User: My target is the chi subunit of DNA polymerase III from Alphaproteobacteria, and my binder is a nanobody.

Target sequence: MNKFLSKPEINLYFIKSKFNFLVSKLCSDLMKKKKKLLINLKNNDEMNDLDKFLWTTPKDSFLPHRILEEKIDNLDHILLFNGNYLNYSYPKFFKILLVSPSVTIRKFKFFEKFLVFSYQSGSDSILKKKELENIGYNVKSFQEYDQMKWKVF

Starting nanobody: DVQLVESGGGLVQPGGSLRLSCAASGRTTSDLSTGWFRQAPGKAREFVVAIGSPGFNLDAVSLEGRFTISRDNAKNTVYLQINSLRPEDTAVYYCASNDDNGWWLLLFKTDFSYWGQGTLVTVSS

A model of the two together, with the target as the first chain:
Amino acid sequence: MNKFLSKPEINLYFIKSKFNFLVSKLCSDLMKKKKKLLINLKNNDEMNDLDKFLWTTPKDSFLPHRILEEKIDNLDHILLFNGNYLNYSYPKFFKILLVSPSVTIRKFKFFEKFLVFSYQSGSDSILKKKELENIGYNVKSFQEYDQMKWKVF
Amino acid sequence: DVQLVESGGGLVQPGGSLRLSCAASGRTTSDLSTGWFRQAPGKAREFVVAIGSPGFNLDAVSLEGRFTISRDNAKNTVYLQINSLRPEDTAVYYCASNDDNGWWLLLFKTDFSYWGQGTLVTVSS
């Protein structure tokens, strides 16, 4: 019953900048707003690369984060994991899932907002948006055309 | 606590250019995201363009790059440059600001807290 009262918001980000760079900027803003974020990555290599990047960048700031092992704590803010996110249970205080460009998800469950990153552009990005809208999701889409400069479509 | 005052509207010919100003008081514009919206008679208000932290911009794709936003920190003013004006650009133009000036703008671009009173742009022969 209640699962059909509201649909998640899906934000599509079609990027040209490096994913890790953009994520570090987003994490910095979300930490300032005291917002929590789960980040779904494809595999251990991608996860370890982002983990290292977040500890070293931005150079003069700290982005507390960890790799998800078993339990999610209410003190956690930024969690990295790989695998199928549908295989886990999430506390309600985690409302936002960020999806790396190398991960494809087709079902949008458990979260209020999905930040879906992609290196697609042109007609492929328009098709991706239309596919999700045709299913009935609330979709916002943004195309990066220059570093940190965006168009909404 | 933030007040926004638009100016620079007026009557212009098609193909002309116009620069609108949004003067802010109460806060420095470098700490705000600032956007421009417009409302034509009988139509819904629509997003035009926004500026956040240095280098960060958000544009409506339907405007084909004819609208350029900039910031002058010394004057605490945000500008909207409108080029190649068309009759369909006739509208009341509103300046709006939000406390968030980065990625938060991309998440909540329509949730602006502070609004100006508007300035009229009329494009006719």
């Amino acid at each position: 019953m209640n699962k059909f009262l509201s649909k998640p918001e899906i934000n599509l980000y079609f990027i040209k900048s490096k994913f890790n760079f953009l994520v570090s900027k987003l994490c910095s803003d979300l930490m300032k707003k005291k917002k929590k974020l789960l980040i779904n990555l494809k595999n251990n290599d991608e996860m370890n690369d982002l983990d290292k990047f977040l500890w070293t960048t931005p150079k003069d700031s700290f982005l507390p984060h960890r790799i998800l092992e078993e339990k999610i704590d209410n003190l956690d803010h930024i969690l990295l994991f790989n695998g199928n996110y549908l295989n886990y249970s999430y506390p309600k205080f985690f409302k936002i899932l960020l999806v790396s460009p190398s991960v494809t998800i087709r079902k949008f469950k458990f979260f209020e907002k999905f930040l879906v990153f992609s290196y697609q552009s042109g007609s492929d990005s328009i098709l991706k948006k239309k596919e999700l809208e045709n299913i009935g999701y609330n979709v916002k889409s943004f195309q990066e055309y220059d570093q940190m400069k965006w168009k909404v479509f | 606590d933030v007040q926004l005052v638009e100016s620079g509207g007026g009557l212009v010919q098609p193909g002309g250019s116009l620069r609108l100003s949004c003067a802010a008081s109460g806060r420095t514009t470098s700490d705000l995201s600032t956007g421009w919206f417009r409302q034509a008679p009988g139509k819904a208000r629509e997003f035009v363009v926004a500026i956040g932290s240095p280098g960060f911009n958000l544009d409506a794709v339907s405007l084909e790059g004819r609208f350029t936003i900039s910031r002058d920190n010394a004057k605490n003013t945000v500008y909207l440059q409108i080029n190649s004006l068309r009759p369909e650009d006739t509208a009341v133009y509103y300046c709006a600001s939000n406390d968030d000036n980065g990625w938060w703008l991309l998440l909540f671009k329509t949730d602006f807290s502070y609004w100006g009173q508007g300035t009229l742009v009329t494009v006719s022969s």

How does this design sit on the target?

Advisor: It holds on mainly through CDR2 and CDR3. With each chain numbered sequentially, not by an antibody scheme, binder N57, D59 and framework V61 form backbone hydrogen bonds along target M148, W150 and V152, much like paired strands. Binder F56 rests against target M148, and binder L58 against target F142 and W150 through V152.

In CDR3, W103 lies among target Y13, L22, K25, L26, D29, F117 and W150, while D100 and W104 meet target K33. Binder L106 touches target F142 and W150, and binder L107 touches target L115.

All structures and binding changes here come from a model's predictions, not from measurements.

User: What does W104→S do in the binder?

Advisor: Predicted affinity is higher, and this variant becomes the baseline. Serine keeps tryptophan's contact with target K33 and adds a backbone hydrogen bond to target D29. A smaller residue may let the loop settle closer to that helix.

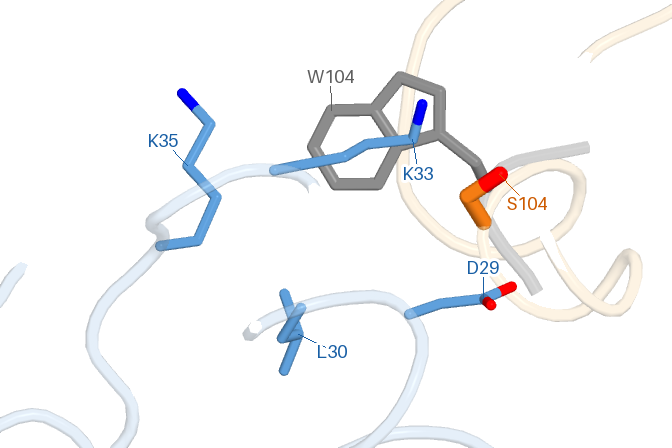
W104→S near target D29 and K33, with the old side chain gray, the new one orange and target residues blue. Dashes in these pictures mark polar contacts in a single prediction; the text goes by what most predictions agree on, which may be fewer bonds.

User: What about adding F56→S and L106→F?

Advisor: That variant is far less likely to bind, by the model. In the baseline, F56 in CDR2 covers target M148 and W150, while L106 in CDR3 fits against target Y13, F142 and W150. The variant cannot be placed reliably, so its contacts offer no explanation, and neither mutation can be singled out.

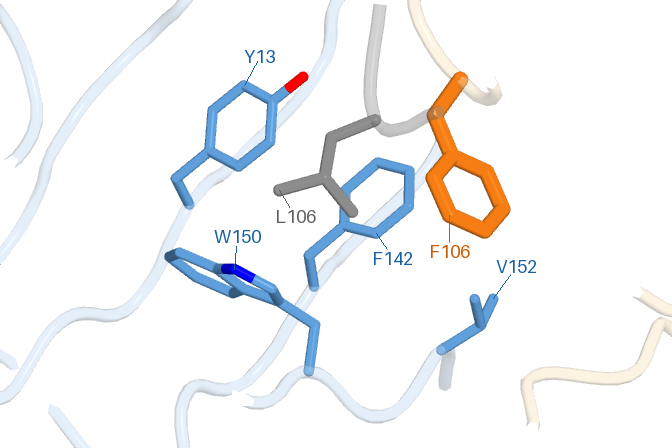
L106→F with target Y13, F142, W150 and V152.

User: And N101→G with W103→L?

Advisor: This CDR3 pair scores far below the baseline. N101 hydrogen-bonds to target D29 and the backbone of K25, whereas glycine only grazes target K33. Leucine at 103 leaves tryptophan's site for target L30, K33 and K35. The loop seems to lose its alignment on the helix, though either mutation could be responsible.

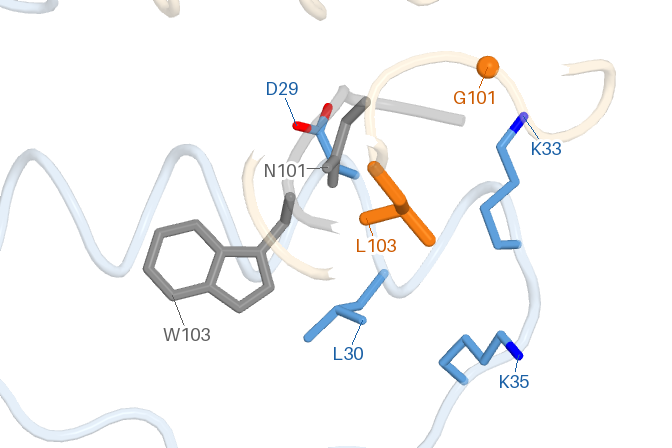
W103→L and N101→G near target D29, L30, K33 and K35, with the old binder overlaid on the new pose.

User: How does F56→T fare alone?

Advisor: Predicted affinity is much lower. Phenylalanine lies against target M148 and W150, but threonine hardly reaches M148. Its short, polar side chain probably cannot cover this hydrophobic patch, and new polar contacts from CDR3 do not make up the difference.

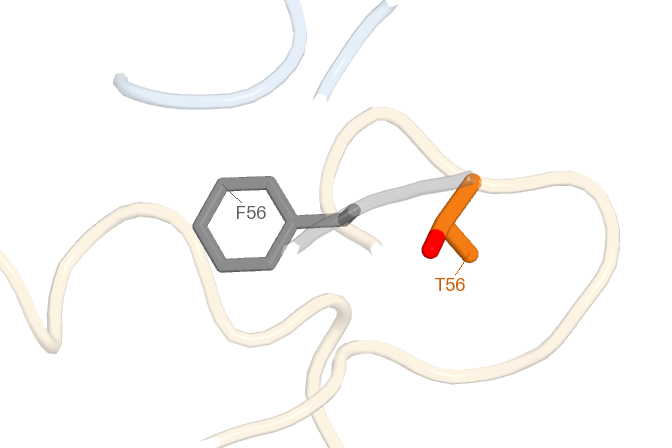
F56→T, with the old binder overlaid on the new pose.

User: What happens with N57→I and W103→L?

Advisor: The variant scores above the baseline and replaces it, so both mutations join S104. In CDR2, isoleucine keeps asparagine's backbone bonds to target M148 and W150 and its contact with K149. Leucine at 103 gives up target L22, F117 and W150, but stays against K25 and L26, keeps the backbone bond to D29 and reaches M148.

These contacts do not clearly explain the gain. They do show that leucine can be accommodated at 103, which casts suspicion on N101→G in the earlier pair.

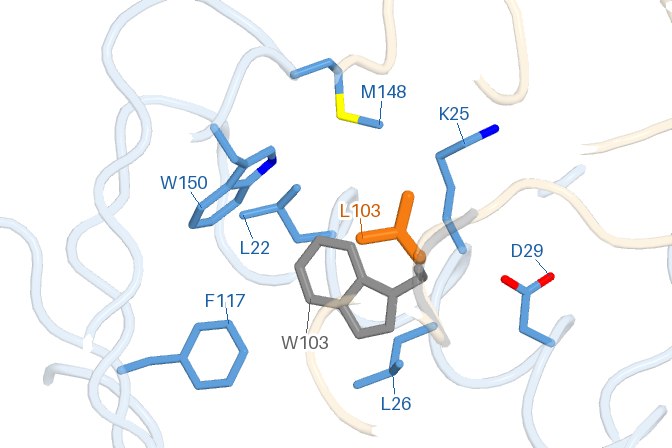
W103→L among target L22, K25, L26, D29, F117, M148 and W150.

User: What does N98→S change?

Advisor: Predicted affinity is about the same, and the baseline keeps N98. This CDR3 asparagine only brushes target K33, and serine makes no lasting contact. Elsewhere, binder N101 loses its bond to target K25 while binder L103 gains contact with target W150, so losses and gains may cancel.

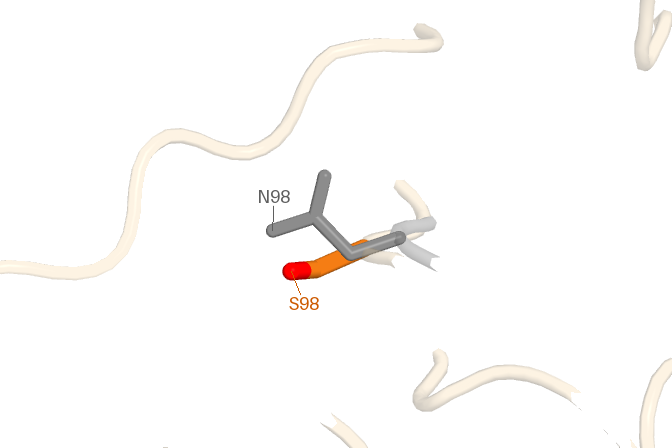
N98→S, with the old binder superimposed on the new pose.

User: How about S104→L together with L107→H?

Advisor: By the model, binding is far less likely. S104 sits against target D29 and K33, and L107 against the hydrophobic target residues L26, L30 and L115. Neither replacement holds a steady contact, and the nanobody shifts. Bulk at 104 or polarity at 107 could each unsettle CDR3.

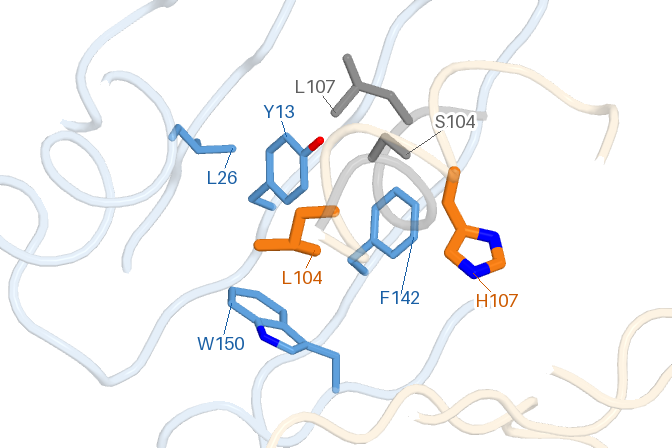
L107→H and S104→L with target Y13, L26, F142 and W150, the old binder overlaid on the new pose.

User: What does F56→T do on the current baseline?

Advisor: It scores below this baseline too. Threonine only skims target M148 and W150, and binder N101 and G102 lose hydrogen bonds to target D29. A loss in both backgrounds suggests that the aromatic ring's coverage matters.

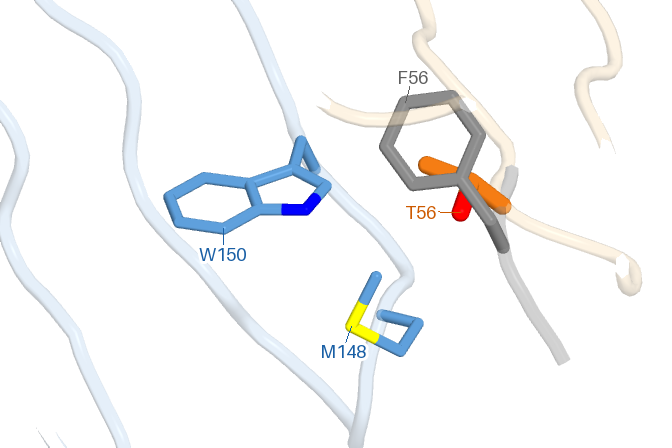
F56→T beside target M148 and W150.

User: And D99→V with L107→P?

Advisor: Predicted affinity is lower. Valine loses the backbone bond from D99 to target K32, and proline trades leucine's hydrophobic site for a glancing touch on target F142. The nanobody moves, bringing its S53 to target D29 and K33 and breaking the backbone pairing of its D59 with target V152. Proline may distort CDR3, but its effect is not isolated.

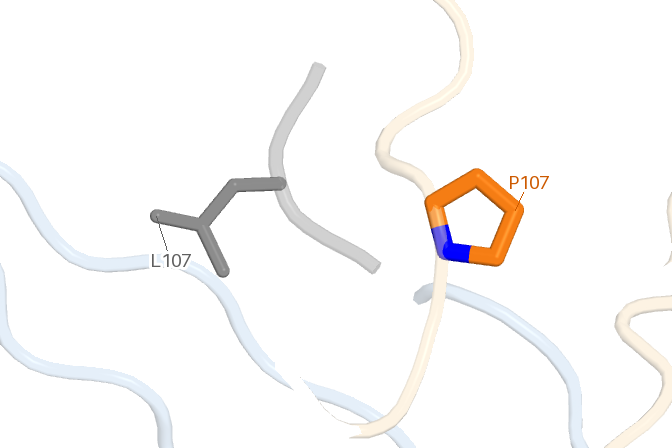
L107→P, with the old binder superimposed on the new pose.

User: What about I57→T and D59→Y in CDR2?

Advisor: This variant is more likely to bind, by the model, and becomes the baseline. Both positions keep their backbone pairing with the target, although 57 loses its contact with target K149 and 59 its hydrogen bond to target Y145. Binder G55 gains a backbone bond to target K149, and binder D111 a salt bridge to target K33. The benefit may therefore be indirect, and it cannot be assigned to either mutation.

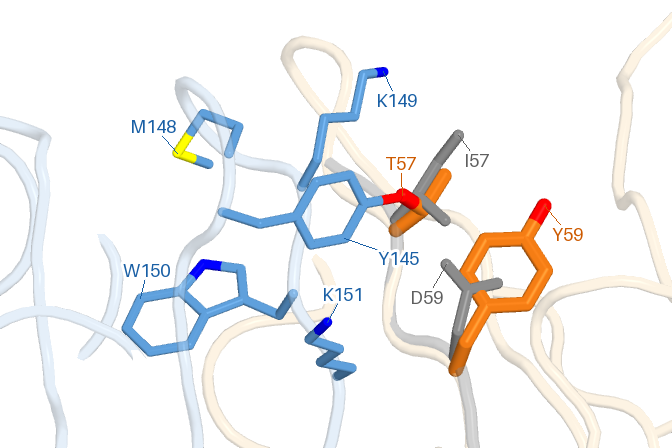
I57→T and D59→Y beside target Y145, M148, K149, W150 and K151.

User: What if Y59→D is combined with K109→P?

Advisor: It scores about level with the baseline, which stays unchanged. Aspartate makes the same backbone bonds as tyrosine to target W150 and V152. In CDR3, proline removes a positive charge near target K140 and scarcely touches that lysine. Either both mutations matter little or their effects offset each other.

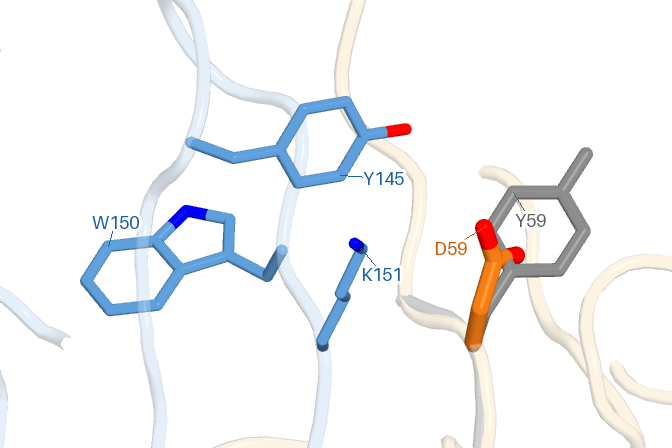
Y59→D near target Y145, W150 and K151.

User: How do S104→G and F108→Y do?

Advisor: Together they lower predicted affinity. Glycine keeps the backbone bond to target D29 but loses serine's packing against D29 and K33. The ring at 108 moves from target K35 to K33, and binder D100 loses its salt bridge to K33. Disturbance around that lysine is a plausible cause, from either CDR3 mutation.

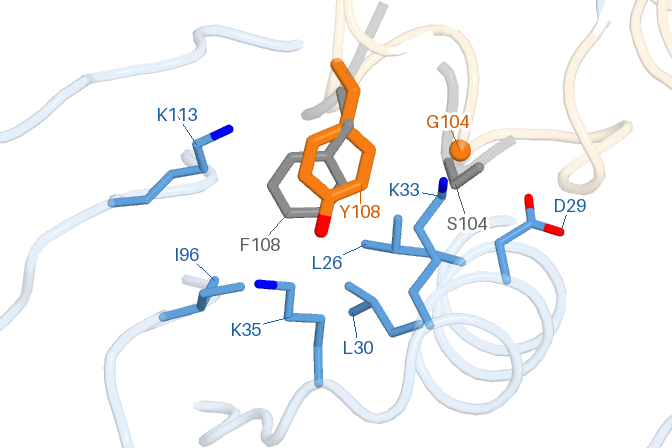
F108→Y and S104→G near target D29, L30, K33 and K35.

User: And G55→M with L107→K?

Advisor: The pair scores far below the baseline. There, the backbone of G55 bonds to target K149, and L107 lies against target L26, L30 and L115 with a backbone bond to K113. The variant has no dependable pose to compare. A charge in leucine's hydrophobic site could be costly, as could bulk in place of the CDR2 glycine.

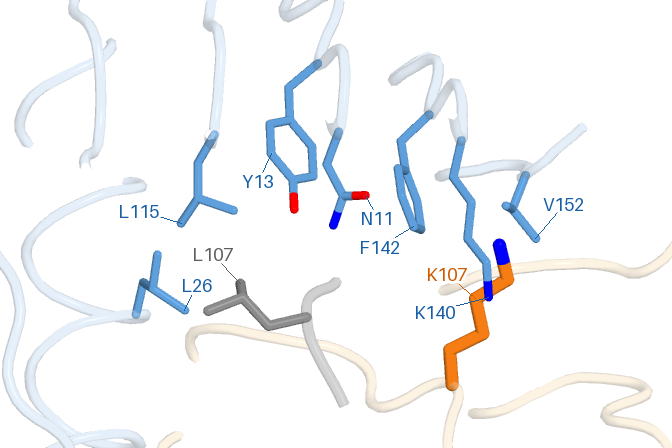
L107→K near target Y13, L26, L115 and K140, with the variant overlaid on the earlier design's pose.

User: What does N98→S do now that T57 and Y59 are present?

Advisor: Here it makes binding less likely, by the model. Serine again loses the faint contact with target K33, while binder D100 leaves target D29 and binder N101 loses its bond to target K25. N98 may support the loop's shape, but the same losses accompany the earlier neutral result, so they do not explain the difference.

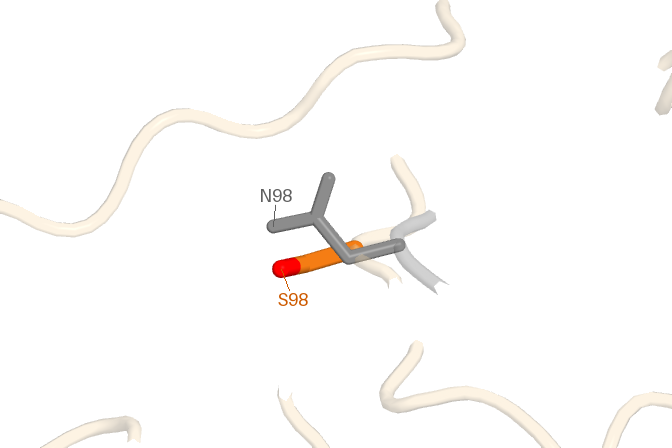
N98→S, with the old binder laid over the new pose.

User: What about T57→A and L107→F?

Advisor: Predicted affinity drops sharply. Alanine preserves the backbone bonds to target M148 and W150. Phenylalanine keeps target L26 and L115 but exchanges L30 for Y13 and F117. Meanwhile, binder F47 loses target V152 and binder L58 loses target F142. The larger ring may push other parts of the interface out of place, although alanine could contribute.

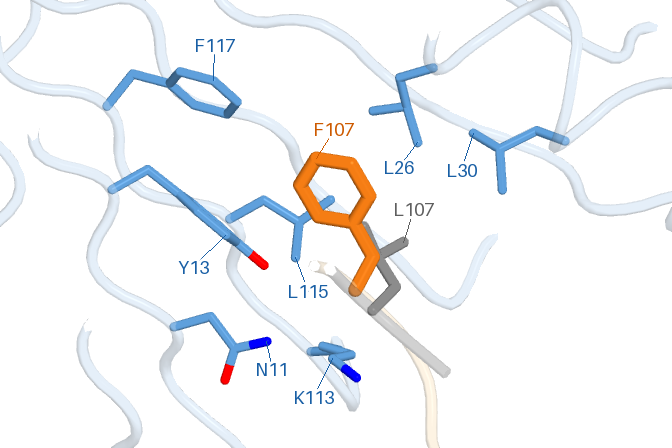
L107→F among target Y13, L26, L30, L115 and F117.

User: How does L107→D fare by itself?

Advisor: It is far less likely to bind, by the model. Aspartate forms a hydrogen bond to target N11 and a salt bridge to K113, but abandons target L26, L30 and L115. This variant isolates position 107, and it suggests that polar partners cannot replace leucine's hydrophobic fit.

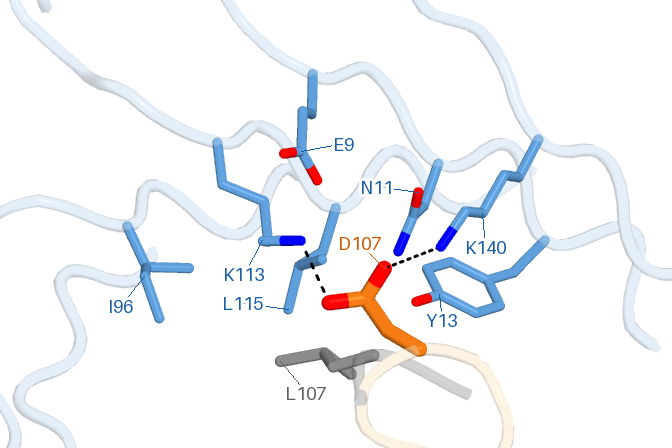
L107→D near target N11, Y13, K113 and L115.

User: And S104→N with L107→F?

Advisor: This variant scores far below the baseline. Asparagine loses serine's backbone bond to target D29 and only grazes D29 and K33. Phenylalanine again reaches target Y13 and F117 in place of L30, and binder N101 lets go of target K25. Both variants containing F107 fare poorly, which hints at a shape mismatch, though neither tests it alone.

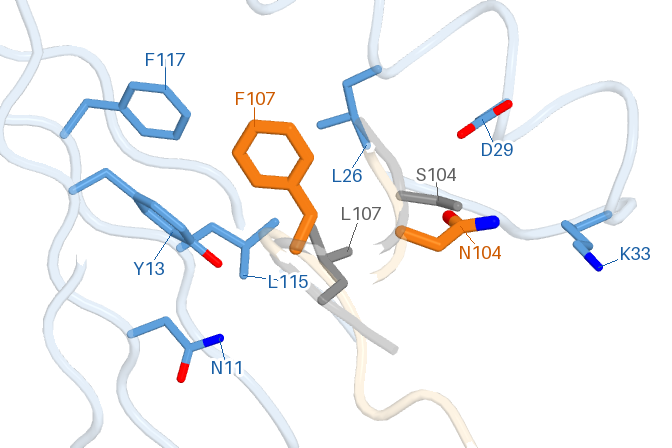
L107→F and S104→N with target Y13, L26, D29, K33, L115 and F117.

User: Which design is best overall?

Advisor: The baseline carrying N57→T, D59→Y, W103→L and W104→S relative to the start. Its predicted affinity is much higher than the starting design's, and its interface is modelled with confidence.

Final sequence: DVQLVESGGGLVQPGGSLRLSCAASGRTTSDLSTGWFRQAPGKAREFVVAIGSPGFTLYAVSLEGRFTISRDNAKNTVYLQINSLRPEDTAVYYCASNDDNGLSLLLFKTDFSYWGQGTLVTVSS

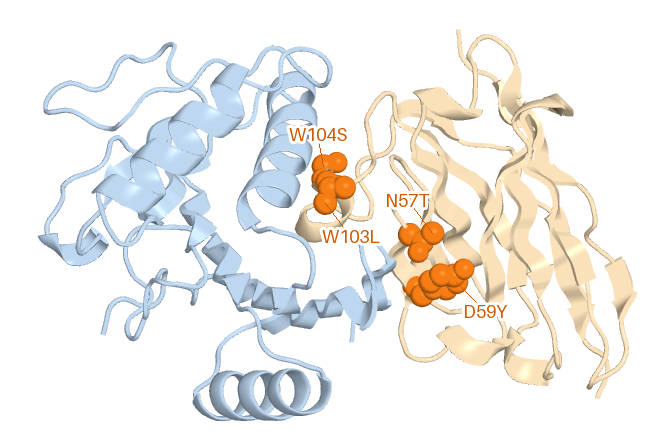
The final complex, with the target pale blue, the binder pale orange and side chains that differ from the start as orange spheres.

User: What does this target want from a binder?

Advisor: The predictions favor backbone pairing from binder positions 57, 59 and 61 to target M148, W150 and V152. The side chains at 57 and 59 have some freedom. Around them, the favored design covers target W150 and its neighbors with an aromatic F56 and hydrophobic L58 and L106.

Along the target helix, they favor a CDR3 that hydrogen-bonds to target D29, with asparagine at 101, leucine accepted at 103 and a small serine at 104. Acidic binder residues D99, D100 and D111 complement target K32 and K33, and leucine at 107 fills the site formed by target L26, L30 and L115.

They most directly disfavor threonine at 56 and aspartate at 107, and serine at 98 brings no benefit. Other replacements for L107, S104 or N101 also look risky, though that evidence comes from paired mutations.